# Shaping a minibinder for a MoaD/ThiS family protein

The target is a MoaD/ThiS family protein from Bacillota, and the binder is a helical miniprotein of 87 residues.

Target sequence: MNITVKLYSVFRLEYDNYNSYNGEKGLKVDLDRNSTILDLLRMLKIDPQRVSLVRVNERIVKDYNSILSSGDTIELFPFFGGG

Starting binder: SELFEGLTDKQLERVYDLMDRIFFEPLAIVILRRSGSAKGYSLEELKAMSIDELYKLMSPEDRRIFMQIVEKEGPKVMKVALQEVRQ

Backbone model:
């Protein structure tokens, strides 16, 4: 299934360092059916502890075991540590 | 998760814009001037650049130092940015 991923802040800088990145269009990512947010992070090699917020289709999703659907837009916002 | 509770989309954007302005851009300029990686630019020119432009001027070593400091100091600055946006 195909999804779109938008990387924010330092996630964007780190990715653009090695690959061209267009923030307006995001990344097209191909995942297996029934893939979760956590599976996406694994594929992107993003440590879940570095993620502050995930939005799926402009709605905040806190459960990283949530299953993604084809055509979803996923926004990843970095975490800068605890309190 | 609770960190961003109650923020509008515009407030969320402002938190990350504020992080760029108060932390990432000043930090990038300090690193670039100490390393000499951007010696062809004046301070005024660097201050007019976005974090994306500044980051592209950084050597790989500059970027490692940048990310180390962001990881270490970022939590405190994020709290300040959130307090500012919520006011």
């Amino acid at each position: 299934m195909n999804i779109t991923v938008k990387l924010y802040s330092v996630f964007r800088l780190e990715y653009d360092n090695y690959n061209s990145y267009n923030g307006e269009k995001g990344l097209k990512v191909d995942l297996d059916r029934n893939s979760t947010i956590l599976d996406l992070l694994r594929m992107l090699k993003i440590d879940p502890q570095r993620v502050s917020l995930v939005r799926v289709n402009e709605r905040i999703v806190k459960d990283y075991n949530s299953i993604l659907s084809s055509g979803d837009t996923i926004e990843l916002f970095p975490f800068f540590g605890g309190g | 998760s609770e960190l961003f509770e109650g923020l509008t989309d515009k407030q969320l954007e402002r938190v990350y814009d504020l992080m760029d302005r108060i932390f990432f851009e000043p930090l990038a300029i300090v690193i670039l001037r100490r390393s000499g990686s951007a010696k062809g630019y004046s301070l005024e020119e660097l201050k007019a650049m976005s974090i994306d432009e500044l980051y592209k001027l950084m050597s790989p070593e500059d970027r490692r130092i940048f990310m180390q400091i962001v990881e270490k100091e970022g939590p405190k600055v994020m709290k300040v940015a959130l307090q500012e946006v919520r006011q």

The site spans a strand surface carrying target L53, R55 and F77, a loop around F80, and a helical stretch from V10 to N17. Every structure and binding effect here, however plausible, is computed rather than measured. Each variant makes one mutation in the working design, the best binder so far.

## L12→D

Binder L12, in helix 1, rests against target L53 and F77. What does aspartate here do to the strength of the complex?

It is predicted to weaken it greatly, so L12 stays. No reliable bound arrangement emerges, probably because burying a carboxylate against hydrophobic side chains is costly.

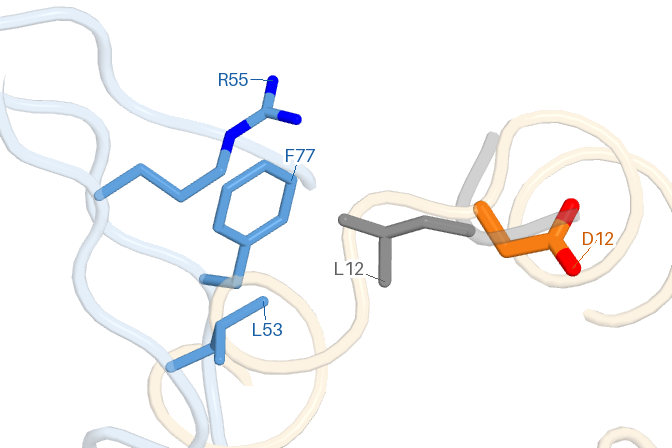
L12→D laid onto the earlier design's pose, with the old side chain gray, the new one orange, and target L53, R55 and F77 blue. These views use one predicted model apiece and draw its polar contacts as dashes; the text follows the consensus of the predictions, so the two can differ.

## F24→L

Binder F24, in helix 1, touches target V10 and F80. How would you characterise the effect of leucine on binding?

Favourable: predicted binding improves, and L24 enters the working design. Leucine keeps the F80 contact but gives up V10. A smaller, flexible side chain may fit more comfortably, though the contacts alone do not explain the gain.

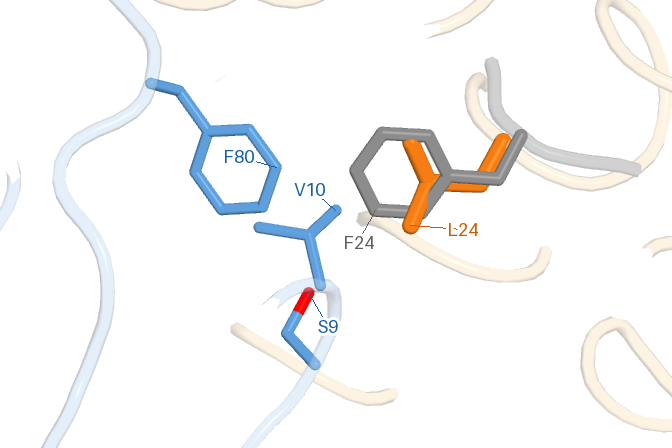
F24→L beside target S9, V10 and F80.

## D9→N

Binder D9, in helix 1, forms a salt bridge with target R55. In which direction does asparagine push binding?

Upward, by prediction, and N9 is carried forward. It lies against R55 and hydrogen-bonds to both that residue and the backbone of target E58. The amide can donate a hydrogen bond as aspartate cannot, which may explain the advantage. Elsewhere, binder D20 pairs with target R12, while binder E13 nears the like-charged target E75.

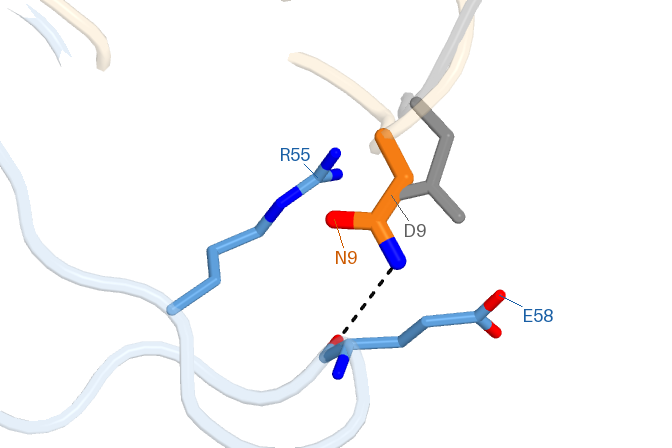
D9→N with target R55 and E58.

## A38→G

Binder A38 sits in a loop without lasting target contact. What consequence would you predict for target engagement with glycine there?

Probably no change, and A38 remains. Glycine makes no consistent contact either, so the lost methyl group seems to matter little.

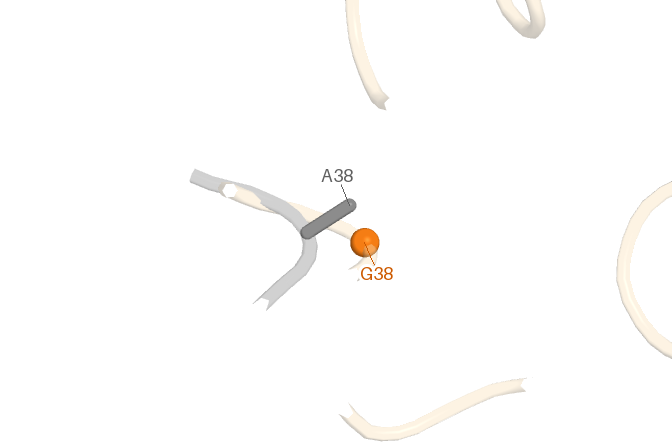
A38→G, with no target residue near enough to draw.

## L12→R

In the working design, L12 nestles among target L53, R55 and F77. True or false: arginine would boost affinity?

False; predicted affinity falls sharply, and L12 is retained. The variant cannot be placed on the target with confidence. As with aspartate, buried charge is the likely problem, perhaps compounded by repulsion from R55.

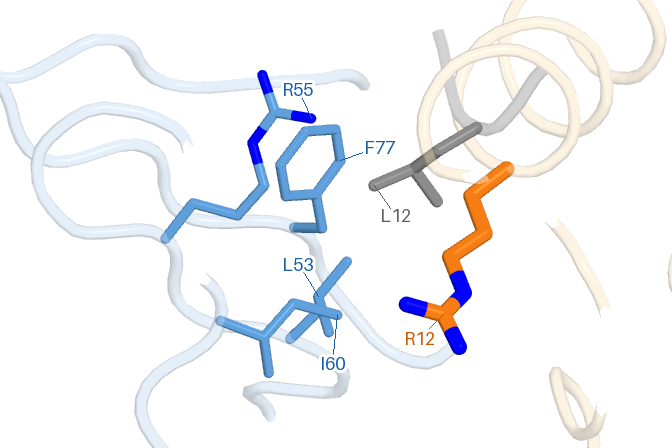
L12→R near target L53, R55, I60 and F77.

## E71→F

Binder E71, in helix 4, only grazes target G81 and G82. What does phenylalanine do to the strength of the complex?

Nothing notable is predicted, so E71 stays. The ring settles against G81, but a glycine probably offers too little surface to reward it.

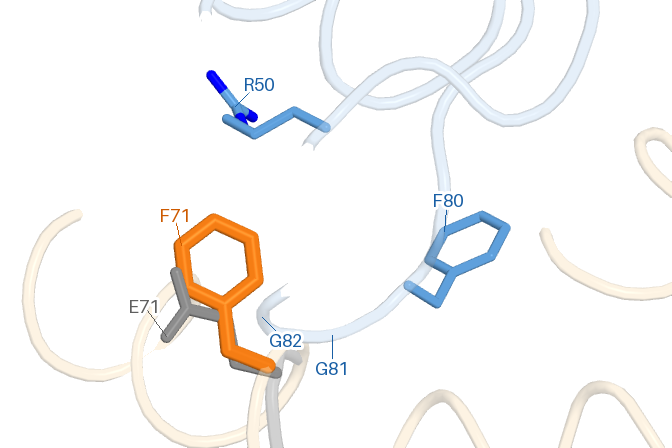
E71→F with target R50, F80, G81 and G82.

## E71→D

Aspartate shortens the same binder glutamate, which skims target G81 and G82. How would you characterise its effect?

Neutral: computed binding is essentially unaltered, and the mutation is not kept. D71 brushes the same glycines, suggesting that the reach of this charge is unimportant.

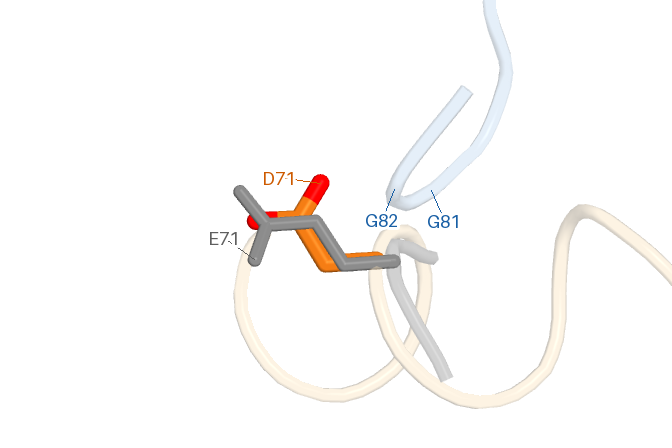
E71→D beside target G81 and G82.

## P75→Q

Binder P75, in helix 4, leans on target F80 and G81. In which direction does glutamine push binding?

Nowhere; modelled binding stays put, and so does P75. Q75 makes a backbone-to-backbone hydrogen bond with F80, which may offset the loss of proline's packing.

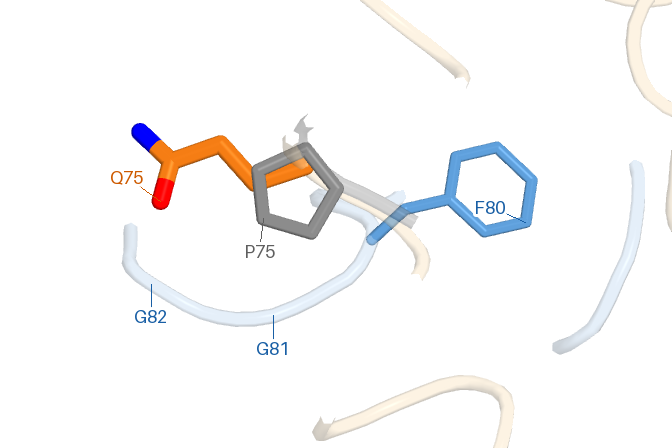
P75→Q with target F80, G81 and G82.

## L24→I

Binder L24 now makes only light contact with target S9 and F80. What would you predict for engagement with isoleucine?

Weaker engagement is expected, so L24 is kept. I24 lightly touches target S9, V10, L13 and F80. Binder Y16 loses its contact with S9, and binder D20 trades its salt bridge with target R12 for a hydrogen bond to S9. Branching next to the backbone may disturb these neighbours.

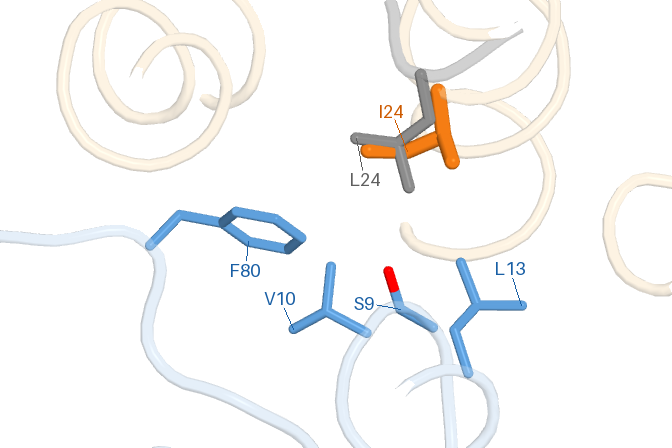
L24→I among target S9, V10, L13 and F80.

## F66→T

Binder F66, in helix 4, presses against target L13. True or false: threonine would raise affinity?

False; computed affinity goes down, and F66 stays. Threonine still reaches L13, but binder I51 no longer does, while binder L24 and R63 pick up contacts. A small polar side chain probably encloses the target leucine less well than a ring.

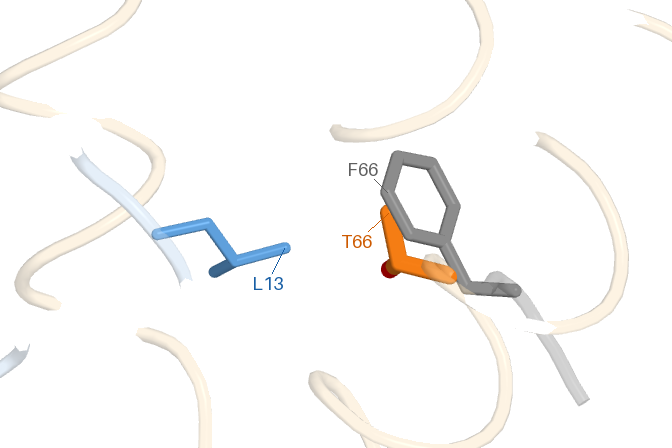
F66→T beside target L13.

## E71→Q

Glutamine removes the charge from binder E71, at the fringe of target G81 and G82. What does that do to the strength of the complex?

Nothing notable in the prediction, and E71 again remains. Q71 rests on G81. With aromatic, acidic and amide side chains faring alike, this position appears permissive.

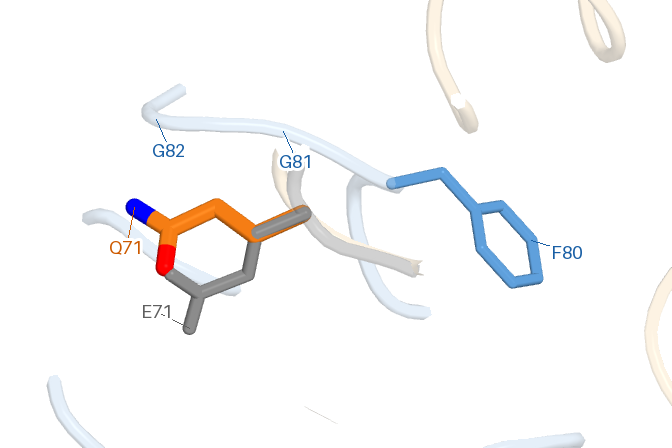
E71→Q with target F80, G81 and G82.

## Y55→I

Binder Y55, in helix 3, lies against target L13. How would you characterise the effect of isoleucine?

Very unfavourable: predicted binding suffers badly, so Y55 is retained. I55 touches target L13 and Y18, but binder I51 loses target L13 and binder M67 loses target E14. The broad tyrosine ring may organise the surrounding packing in a way isoleucine cannot.

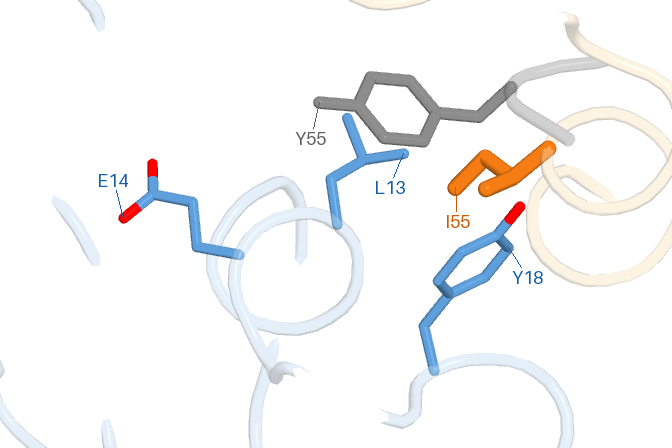
Y55→I near target L13, E14 and Y18.

## G74→H

Binder G74, in helix 4, just brushes target F80. In which direction does histidine push binding?

Downward, as modelled, and G74 stays. Binder H74 and E71 now contact F80, while binder Y16, M19 and M78 all lose it. Glycine probably leaves room for the target ring to sit among those hydrophobic partners.

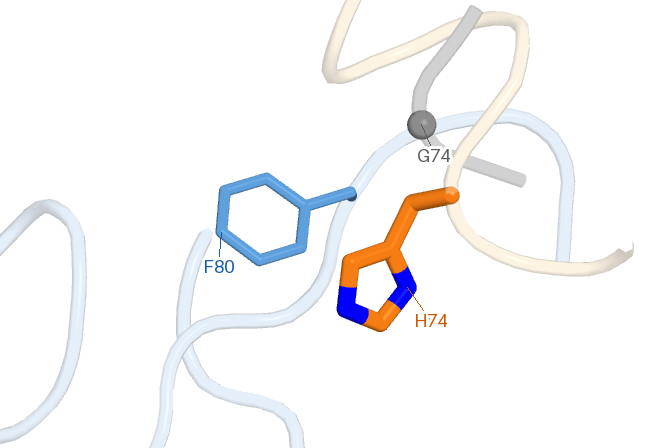
G74→H beside target F80.

## L12→I

Binder L12 contacts target L53, R55 and F77. What would you predict for engagement with isoleucine there?

Stronger engagement is expected, and I12 joins the working design. It holds L53 and F77 but releases R55. Binder L3 gains a contact with target F79, and binder D20 loses its salt bridge with target R12. Unlike the charged replacements, isoleucine keeps this patch hydrophobic, and its shape may seat the binder better.

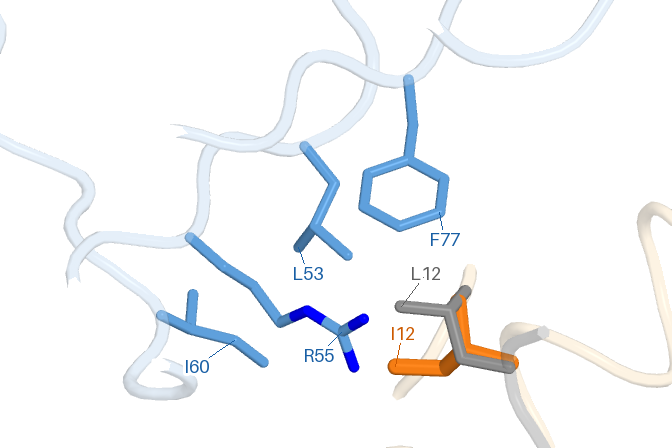
L12→I with target L53, R55, I60 and F77.

## R63→H

Binder R63, in helix 4, hydrogen-bonds to target N17. True or false: histidine would boost affinity?

False; predicted affinity stays level, and R63 is kept. Histidine scarcely reaches N17, and binder I12 slips off target F77. The hydrogen bond seems to contribute little, perhaps because water can replace it.

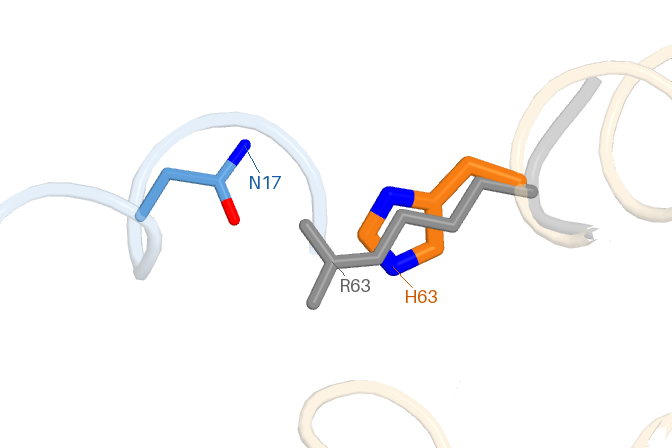
R63→H beside target N17.

## Y16→L

Binder Y16, in helix 1, touches target S9, F77, P78 and F80 and hydrogen-bonds to the P78 backbone. What does leucine do to the strength of the complex?

It weakens it severely in the prediction, so Y16 stays. Leucine contacts target Y8, F77 and F80 but lacks the hydrogen bond, and binder N9 loses its bond to target E58. Hydrophobicity alone appears insufficient here.

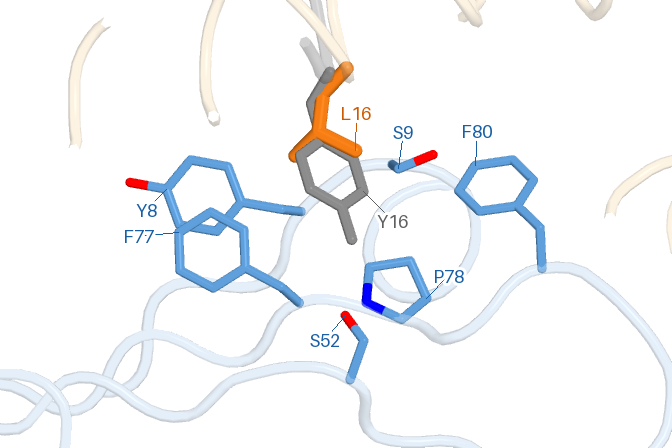
Y16→L among target Y8, S9, F77, P78 and F80.

## Y16→T

Threonine puts a hydroxyl on a shorter side chain where binder Y16 spans target S9, F77, P78 and F80. How would you characterise its effect?

Strongly unfavourable: computed binding drops steeply, and Y16 is retained. T16 only skims target Y8 and F77. Both replacements suggest a need for tyrosine's reach, though neither separates the ring's contribution from its hydroxyl's.

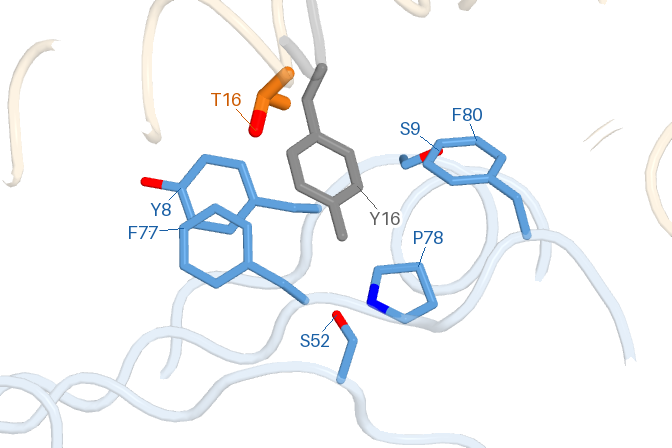
Y16→T among target Y8, S9, F77, P78 and F80.

## The resulting design

The best design carries F24→L, D9→N and L12→I. It is predicted to bind far better than the starting binder, and its interface is modelled with confidence.

Final binder: SELFEGLTNKQIERVYDLMDRIFLEPLAIVILRRSGSAKGYSLEELKAMSIDELYKLMSPEDRRIFMQIVEKEGPKVMKVALQEVRQ

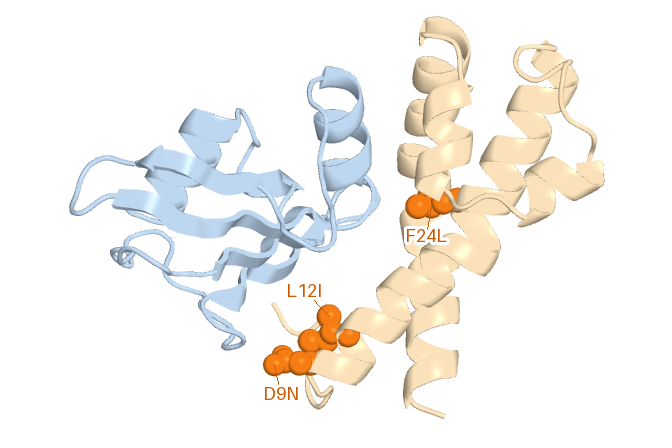
The final complex, with the target pale blue, the binder pale orange and the mutated side chains as orange spheres.

## What this target wants

On the target's strands, the predictions favour a hydrophobic side chain at binder position 12 against target L53 and F77, with isoleucine ahead of leucine and either charge heavily penalised. At binder position 9, they prefer an amide that hydrogen-bonds to target R55 and the E58 backbone over an acid that forms a salt bridge.

Around target F80, they favour binder Y16, which combines aromatic packing with a hydrogen bond to the target P78 backbone. Leucine does best of the residues tried at binder position 24, and glycine beats histidine at 74. Binder M19, V70 and M78 also surround F80, though none is tested by mutation. Against target L13, the aromatic binder residues Y55 and F66 outperform their smaller replacements.

The mutations tried at binder positions 38, 63, 71 and 75 make little predicted difference. What the predictions advise against is burying charge at binder position 12, shrinking the aromatics at 16, 55 and 66, and crowding the space around target F80.